Antibody Fv design against a putative pterin-4-alpha-carbinolamine dehydratase

The binder covers a mostly helical face of a putative pterin-4-alpha-carbinolamine dehydratase from Pseudomonadota, where aromatic and aliphatic side chains lie among charged and polar ones. All structures and binding effects here are computed, and none has been tested experimentally.

Target sequence: MIVDGLNIENEIPLWVLEGKTIQREFVFKNFKQAFEFMTLCAGYAEEIDHHPDWSNSWNKVSVSLSTHSAGALTKLDIQLAKAMDAFASQVSPN

Starting Fv: VH: QITLKESGPTLVKPTQTLTLTCTFSGFSLAKYLPNVSWIRQPPGKALEWLALIRYNGTVYNNPSLKSRLTVTKDTSKNQVVLTMTNMDPVDTATYYCARDLGFIPGQYWGQGTLVTVSS VL: DIQMTQSPSSLSTSVGDRVTITCRASQGISKKLAWYQQKPGKAPKLLIYEATSLESGVASRFSGSGSGTDFTFTISSLQPEDVATYFCQQSEGGTSTFGQGTKLEIK

Predicted starting complex, target first:
Amino acid sequence: MIVDGLNIENEIPLWVLEGKTIQREFVFKNFKQAFEFMTLCAGYAEEIDHHPDWSNSWNKVSVSLSTHSAGALTKLDIQLAKAMDAFASQVSPN
Amino acid sequence: QITLKESGPTLVKPTQTLTLTCTFSGFSLAKYLPNVSWIRQPPGKALEWLALIRYNGTVYNNPSLKSRLTVTKDTSKNQVVLTMTNMDPVDTATYYCARDLGFIPGQYWGQGTLVTVSS
Amino acid sequence: DIQMTQSPSSLSTSVGDRVTITCRASQGISKKLAWYQQKPGKAPKLLIYEATSLESGVASRFSGSGSGTDFTFTISSLQPEDVATYFCQQSEGGTSTFGQGTKLEIK
Repeated sequence: MIVDGLNIENEIPLWVLEGKTIQREFVFKNFKQAFEFMTLCAGYAEEIDHHPDWSNSWNKVSVSLSTHSAGALTKLDIQLAKAMDAFASQVSPN
Repeated sequence: QITLKESGPTLVKPTQTLTLTCTFSGFSLAKYLPNVSWIRQPPGKALEWLALIRYNGTVYNNPSLKSRLTVTKDTSKNQVVLTMTNMDPVDTATYYCARDLGFIPGQYWGQGTLVTVSS
Repeated sequence: DIQMTQSPSSLSTSVGDRVTITCRASQGISKKLAWYQQKPGKAPKLLIYEATSLESGVASRFSGSGSGTDFTFTISSLQPEDVATYFCQQSEGGTSTFGQGTKLEIK
């Protein structure tokens, strides 16, 4: 699927497309890591003025991204998803 | 608006220790957890990466300068500090700090400060 | 540590021309490469991160490609305001290295 010229299967292969949203669950070792991840994401979300629908339960963060004003996915959803993938790797390196 | 500013001495004598401070405005180091890097550029020459301090306090230094560099963070003052020992005239350069998000290594830069090392 | 070989060291060409600058890493760096533009007396400006991603507010004539060790930066149609020095930067493994730069001028 192409969103604003971006192939989402190539850009964000770990995210699942469901209707007009993309979704991913992040699993960390503990709550501290999950919250550090959310803190990094929150800072970036504010900078690009695009925010996730998300929840946290202990070591898990469930994320759903969409662009409500467009009624569809936009490149901002892809951009934030890519940033979240990168922040997760930074918090919990292999 | 995110801005960074380098401050410190502009003239240093050989063998002295240089201390530079990077001050953030429009962005909280404590609240948003960025990484901060230091870079220098001798007049008319290439950029040279010096160091990175990560949000968690981990520091990476340029291996060729490792013993001379110390980087610390004071989130209460919204500042990152670079200390470089045993300055030499070859260390004359413009020194920059930059905000690093990991996947974006230098999105915002300070204006830079020229440090001259001379007798 | 990872060395970056950037070429050419200087380039003089005409407005409207396609410009290509390359960087080669001494070992694999995945896509952890950024491209910067620097005008005299100014701090570098980020153009491209993660080898191919265009920074916000950067003109679409700028592009990046590559992965692993070989990376290319392209200006599709050179404009007068693109006169600058261009640098690549790798960020693999915590430390970082810049290429030596490419000075771009207009004939």

Binder residues are marked HC (heavy chain) or LC (light chain), and unmarked residues belong to the target. Numbering is sequential along each chain. Each variant is made from the template, the best design so far, and its substitutions are dropped unless it becomes the template itself.

The first variant is HC Ala30→Thr/Arg54→Trp/Tyr60→Phe. Of the original residues, only HC Arg54 reaches the target, grazing Gln90. As modeled, the combination appears to enhance binding, and it becomes the template. HC Trp54 packs against Gln90, HC Thr30 brushes Thr39 and Gly43, and HC Phe60 stays clear. The pose shifts, bringing HC Tyr32 onto Glu36 and Thr39. The broad indole may cover the glutamine better than arginine does, but its contribution is not isolated.

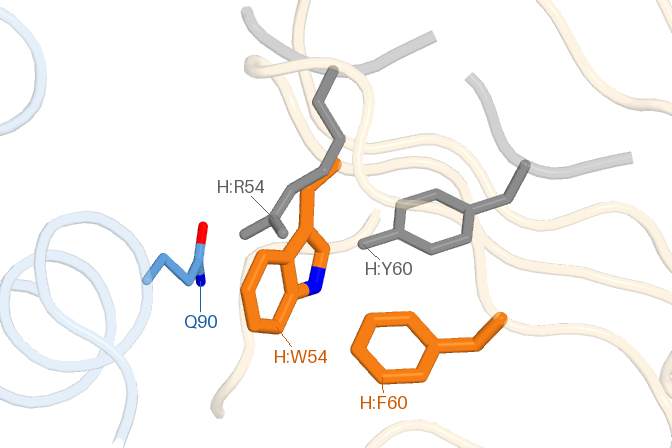
HC Arg54→Trp/Tyr60→Phe with Gln90, showing old side chains in gray, new ones in orange and the target in blue. Throughout, dashed lines are the polar contacts of just the one model drawn; the text counts only contacts that most of the models share.

In HC Leu101→Tyr/LC Ser53→Gln, the outgoing leucine rests against Tyr44 and the serine hydrogen-bonds to Lys82. On assessment, the binder is predicted to underperform the template by a wide margin. No reliable pose emerges, so there are no new contacts to interpret. Tyrosine may be too bulky beside Tyr44, though the LC change could also be responsible.

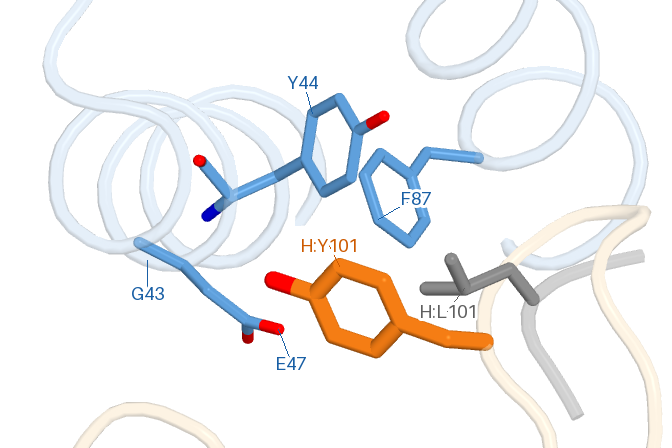
HC Leu101→Tyr with Gly43, Tyr44, Glu47 and Phe87.

LC Thr52→Val replaces a CDR-L2 residue that hydrogen-bonds to Glu11. Set against the template, its predicted binding is superior, and it becomes the new template. The valine lightly touches Leu6 and Glu11, while the hydrogen bond from LC Ser53 to Lys82 disappears. Valine has threonine's shape with a methyl in place of the hydroxyl, which may suit the neighborhood of Leu6.

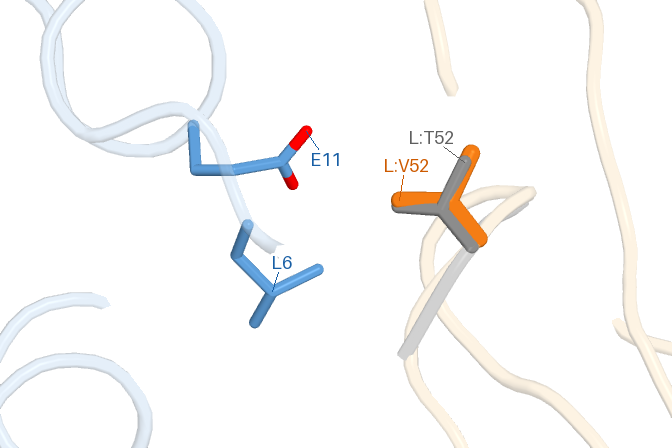
LC Thr52→Val with Leu6 and Glu11.

HC Tyr55→Phe/LC Val52→Ser changes that valine along with a tyrosine that lies against Glu36 and Leu40 and hydrogen-bonds to Glu36. According to the prediction, the pair makes the binder much worse at holding the target. HC Phe55 keeps the packing and adds Gln90 and Val91, but cannot form the hydrogen bond. LC Ser52 still grazes Leu6 and Glu11. The missing tyrosine hydroxyl, the return of a polar residue near Leu6, or both may account for the loss.

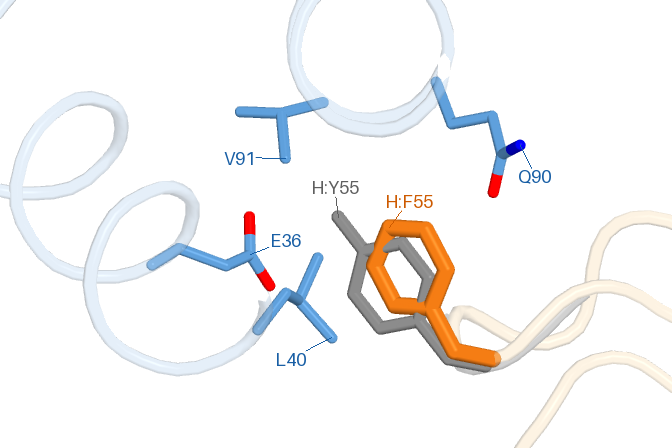
HC Tyr55→Phe with Glu36, Leu40, Gln90 and Val91.

HC Asn35→Tyr/Trp54→Met alters the surroundings of Gln90, which hydrogen-bonds to the asparagine and lies against the tryptophan. The computed call is that binding is sharply down. The model cannot place this binder with confidence. A large ring in place of a small amide could crowd Gln90, and methionine offers less flat surface than tryptophan.

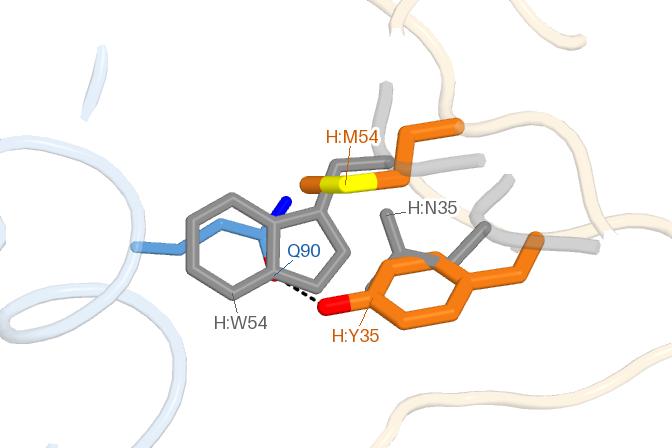
HC Asn35→Tyr/Trp54→Met with Gln90.

HC Thr30→Gln/Gly102→Tyr replaces a threonine that skims Thr39 and Gly43 and a glycine that skims Ala86 and Gln90. In the model, this appears to impair binding severely. HC Tyr102 packs against Ala86 and Gln90, but HC Gln30 makes no lasting contact, HC Leu29 leaves Ala42 and Gly43, and LC Lys31 loses its salt bridge to Glu11. Added bulk in CDR-H3 may push other loops out of position.

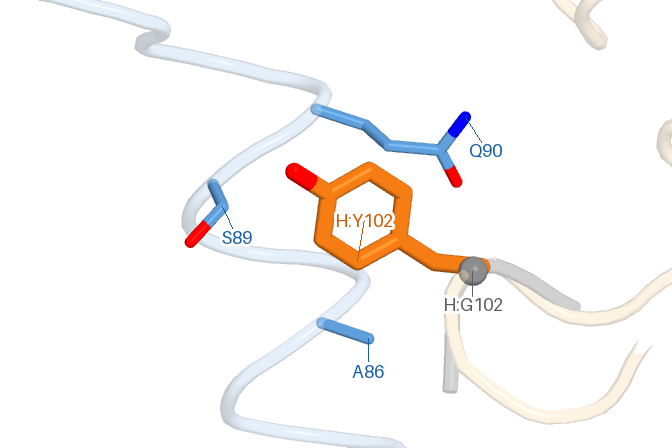
HC Gly102→Tyr with Ala86, Ser89 and Gln90.

Next is HC Tyr32→Asn/Arg99→Lys/Phe103→Thr. The tyrosine covers Glu36, Thr39 and Leu40, the arginine forms a salt bridge with Glu47, and the phenylalanine sits against Tyr44, Gln79, Lys82, Ala83 and Ala86. This binder is predicted to fall far short of the template. In a shifted pose, HC Asn32 only brushes Gly43 and Glu47, HC Lys99 has no stable partner, and HC Thr103 lands on Ser89 and Gln90. Removing both rings probably unseats the loops, and keeping the positive charge does not preserve the salt bridge here.

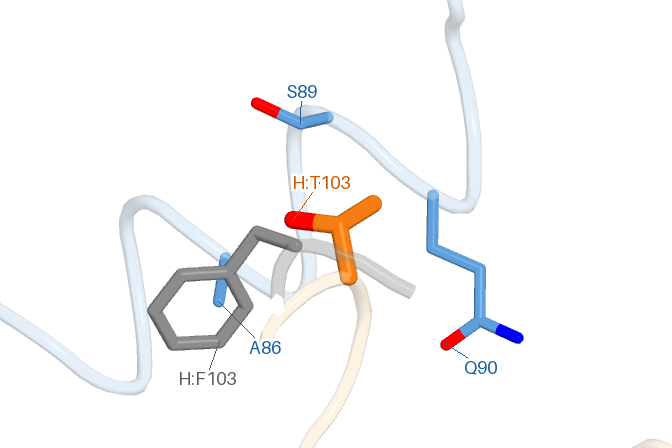
HC Phe103→Thr with Ala86, Ser89 and Gln90, the old binder laid onto the new pose.

HC Leu29→Ser/Leu33→Ala shortens two CDR-H1 leucines. The first contacts Ala42, Gly43 and Glu46, while the second has no persistent contact. Compared with the template, computed binding is superior, and this variant takes its place. HC Ser29 just reaches Gly43, HC Ala33 stays off the target, and HC Ile2 settles against Glu47. The direct contacts do not explain the gain, although smaller side chains might let the loop sit more comfortably.

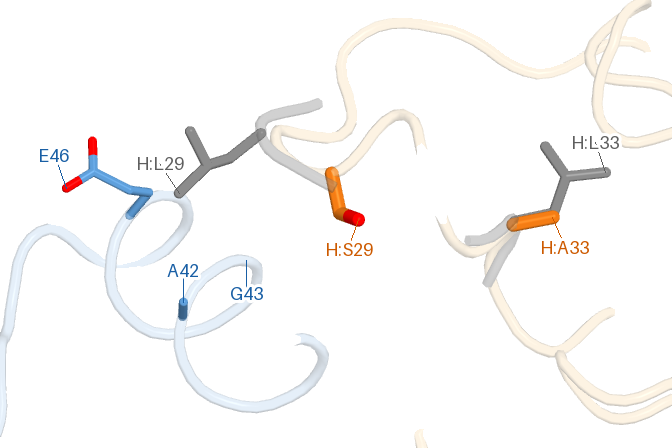
HC Leu29→Ser/Leu33→Ala with Ala42, Gly43 and Glu46.

In HC Asn35→Ser/Asn56→Ser, the first asparagine hydrogen-bonds to Gln90 and the second grazes it. The prediction makes this binder far worse at holding the target. Yet the serines keep those same interactions, while HC Tyr55 gains packing with Gln90 and LC Glu50 with Lys82. The contacts leave the loss unexplained.

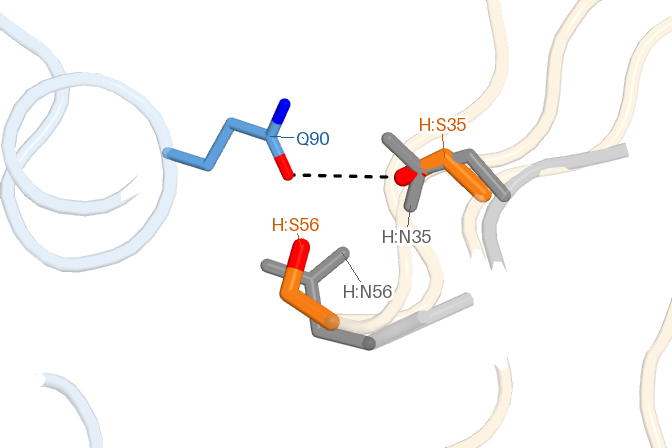
HC Asn35→Ser/Asn56→Ser with Gln90.

HC Phe103→Tyr adds a hydroxyl to the ring that now lies on Lys82, Ala83 and Ala86. The call from the model is that binding is down steeply. The tyrosine keeps Lys82 and Ala83 but loses Ala86, and the salt bridge from LC Lys31 to Glu11 breaks. This snug, largely nonpolar site probably accommodates the extra polar group poorly.

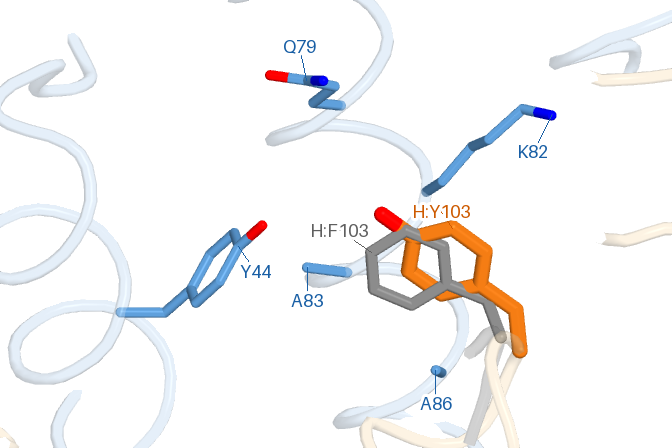
HC Phe103→Tyr with Tyr44, Gln79, Lys82, Ala83 and Ala86.

HC Thr30→Leu/Asn35→Gly/Gln107→Met replaces a threonine now clear of the target, the asparagine bonded to Gln90, and a glutamine that brushes Glu47. Modeled together, these appear to impair binding greatly. None of the new residues holds a contact. The pose shifts, HC Tyr32 leaves Glu36 and Leu40, and HC Tyr55 loses its hydrogen bond to Glu36. Releasing Gln90 may contribute to the movement.

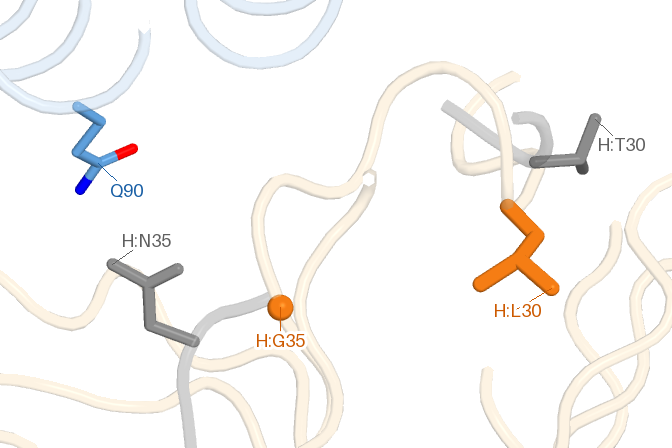
HC Thr30→Leu/Asn35→Gly with Gln90.

HC Phe27→Arg puts a positive charge where the ring lightly touches Glu47. Assessed computationally, the binder underperforms the template. The arginine hydrogen-bonds to the backbone of Glu46 and some packing is gained elsewhere, but HC Ile2 comes off Glu47. The phenylalanine may support the local fold in a way that a new polar contact cannot replace.

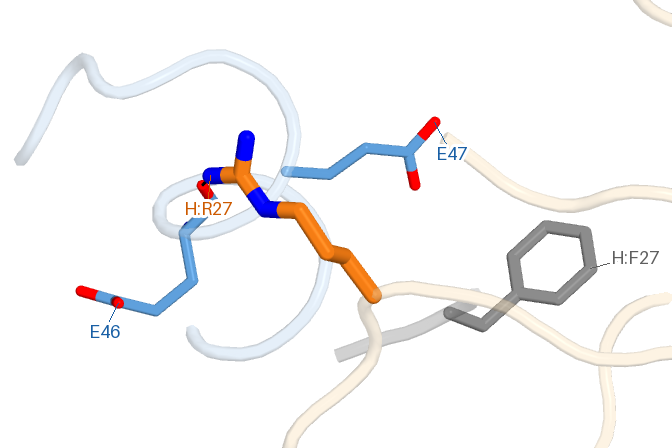
HC Phe27→Arg with Glu46 and Glu47.

HC Phe27→Arg/HC Leu101→Met/LC Tyr49→His repeats that substitution near Glu47, and also replaces a leucine against Tyr44 and Phe87 and a tyrosine skimming Lys75, Gln79 and Lys82. Beside the template, its predicted binding is inferior. HC Arg27 forms a salt bridge with Asp49, HC Met101 keeps the leucine's partners, and LC His49 hydrogen-bonds to Lys82. However, HC Ile2 again leaves Glu47, and LC Lys31 parts from Glu11. The arginine, unfavorable alone, may explain part of the result.

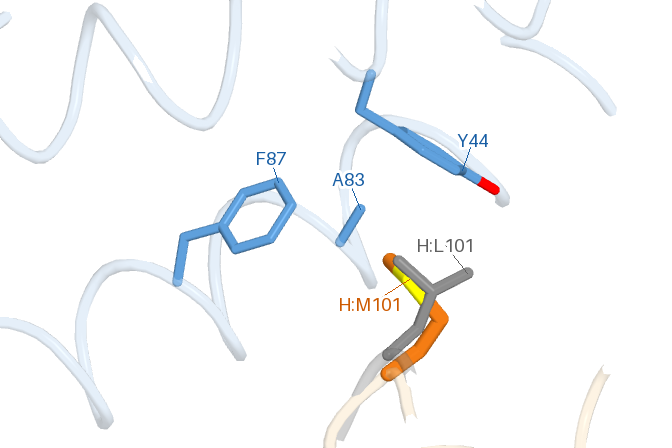
HC Leu101→Met with Tyr44, Ala83 and Phe87.

HC Ser28→Arg/Asn35→Gly/Trp54→Lys changes a serine that grazes Gly43, Glu46 and Glu47, together with the asparagine and tryptophan holding Gln90. By prediction, the binder becomes much worse at gripping the target. HC Arg28 and HC Gly35 find no steady partner, HC Lys54 only brushes Gln90, and HC Tyr32 loses Leu40. The looser hold on Gln90 is a plausible cause.

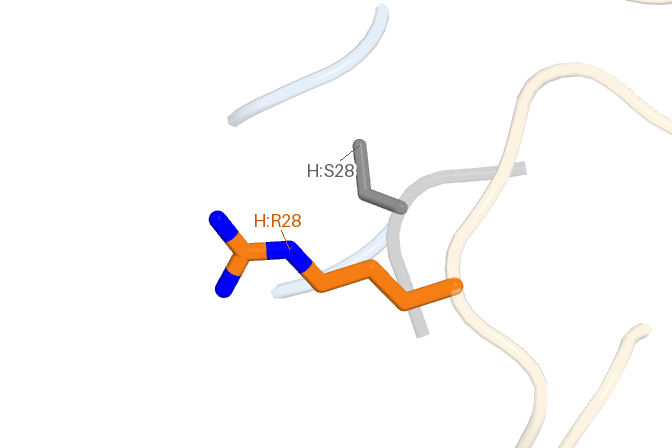
HC Ser28→Arg, the old binder laid onto the new pose, with no target residue near enough to draw.

HC Tyr32→Lys exchanges the ring covering Glu36, Thr39 and Leu40 for a flexible, charged chain. Here the computed call is that binding is down. Lysine keeps Thr39 and Leu40 but does not engage Glu36, despite their opposite charges. The site seems to reward a broad ring more than a complementary charge.

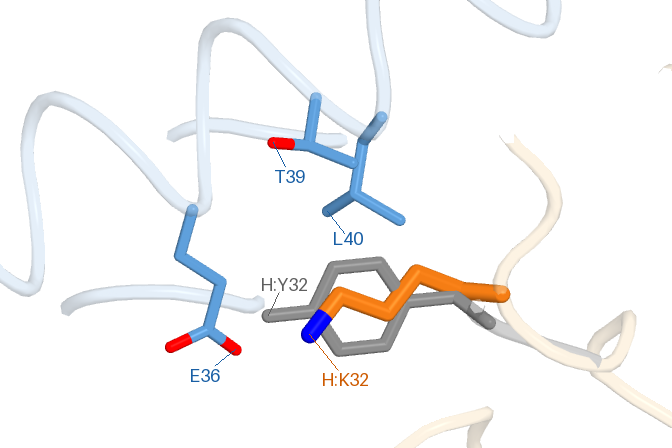
HC Tyr32→Lys with Glu36, Thr39 and Leu40.

HC Phe103→Tyr/Gln107→Lys alters the ring on Lys82, Ala83 and Ala86 and the glutamine at the edge of Glu47. When modeled, the pair appears to weaken binding greatly. No dependable pose is found. The tyrosine is strongly disfavored alone and could be sufficient cause, so the effect of the lysine remains unclear.

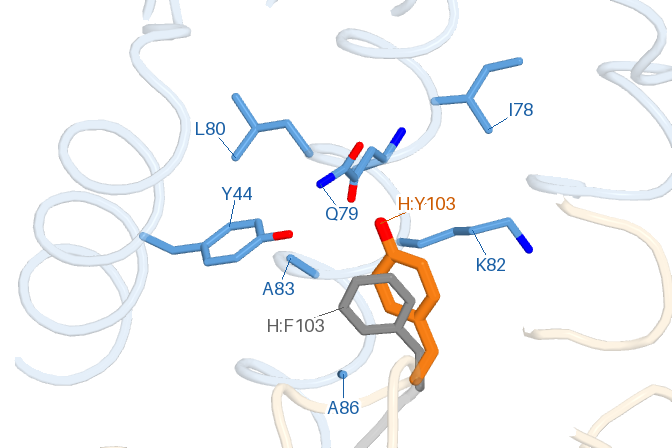
HC Phe103→Tyr with Tyr44, Lys82, Ala83, Ala86 and their neighbors, the variant laid onto the template's pose.

LC Tyr49→Glu places an acid at the framework position that lightly touches Lys75, Gln79 and Lys82. The binder is expected to underperform the template heavily. Its placement is too uncertain to assign contacts. Although target lysines are close, the glutamate may repel neighboring LC Glu50, or the lost ring may help support the binding loops.

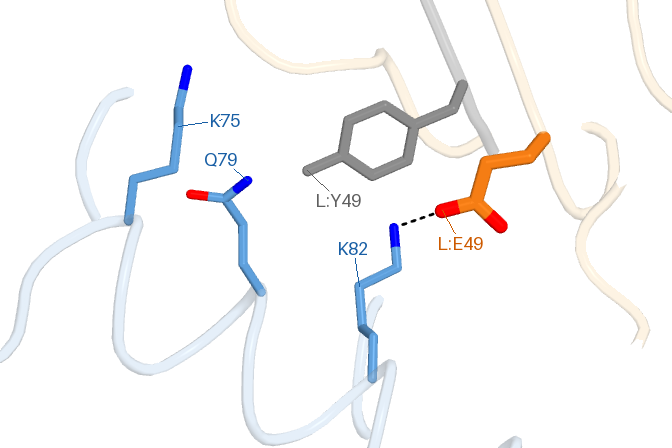
LC Tyr49→Glu with Lys75, Gln79 and Lys82.

HC Asn35→Gly on its own removes the side chain that hydrogen-bonds to Gln90. Set against the template, its modeled binding is far inferior. The glycine makes no stable contact. HC Pro34 picks up Phe87 and the backbone of HC Leu101 bonds to Gln90, but HC Tyr32 loses Glu36 and Leu40. This suggests that the asparagine helps position CDR-H1 as well as engaging Gln90.

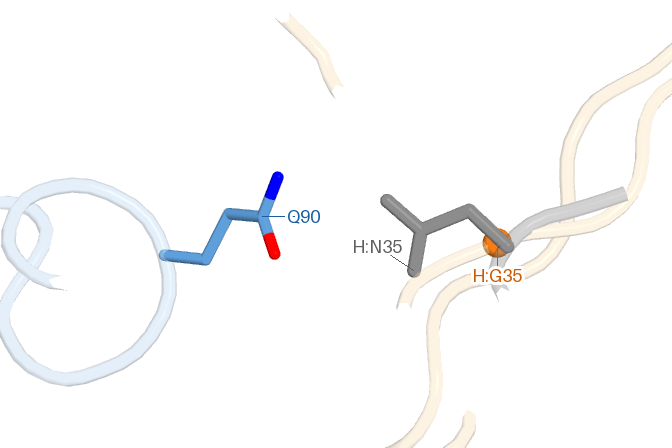
HC Asn35→Gly with Gln90.

The best design overall carries HC Leu29→Ser/Ala30→Thr/Leu33→Ala/Arg54→Trp/Tyr60→Phe and LC Thr52→Val. It is predicted to bind far better than the starting Fv, and its interface is modeled with confidence.

Final Fv: VH: QITLKESGPTLVKPTQTLTLTCTFSGFSSTKYAPNVSWIRQPPGKALEWLALIWYNGTVFNNPSLKSRLTVTKDTSKNQVVLTMTNMDPVDTATYYCARDLGFIPGQYWGQGTLVTVSS VL: DIQMTQSPSSLSTSVGDRVTITCRASQGISKKLAWYQQKPGKAPKLLIYEAVSLESGVASRFSGSGSGTDFTFTISSLQPEDVATYFCQQSEGGTSTFGQGTKLEIK

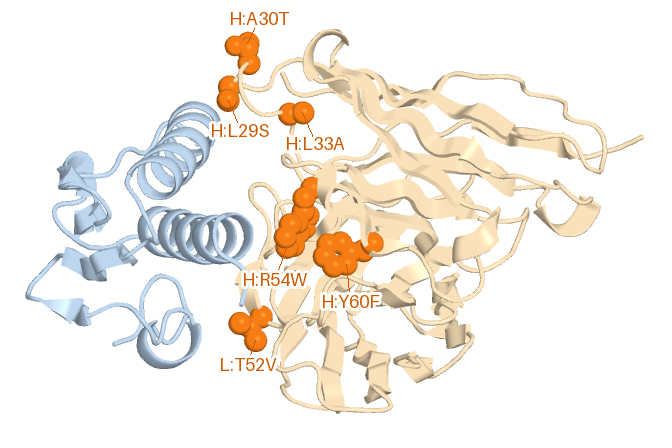
The final complex, with the target in pale blue, the binder in pale orange and side chains that differ from the start as orange spheres.

Against this target, the predictions favor a nonpolar center in CDR-H3, with HC Leu101 against Tyr44 and Phe87 and the unhydroxylated ring of HC Phe103 on Lys82, Ala83 and Ala86. At Gln90 they favor the amide of HC Asn35, accompanied by the flat ring of HC Trp54. Around Glu36 and Leu40 they favor the aromatics HC Tyr32 and HC Tyr55, the latter also donating a hydrogen bond. Salt bridges complete the site, joining HC Arg99 to Glu47, LC Lys31 to Glu11 and LC Glu50 to Lys82. Of these positions, the evidence is clearest for HC Tyr32, HC Asn35 and HC Phe103, which are each substituted alone.

At the margins, the predictions favor a small nonpolar side chain such as LC Val52 and, as a pair, the short HC Ser29 and HC Ala33. They disfavor a hydroxyl on HC Phe103, removal of the HC Asn35 side chain, charged replacements for HC Phe27, HC Tyr32 or LC Tyr49, and possibly bulk at HC Gly102. A nearby opposite charge or an extra hydrogen bond is not enough to improve predicted binding when it comes at the cost of a well-placed ring.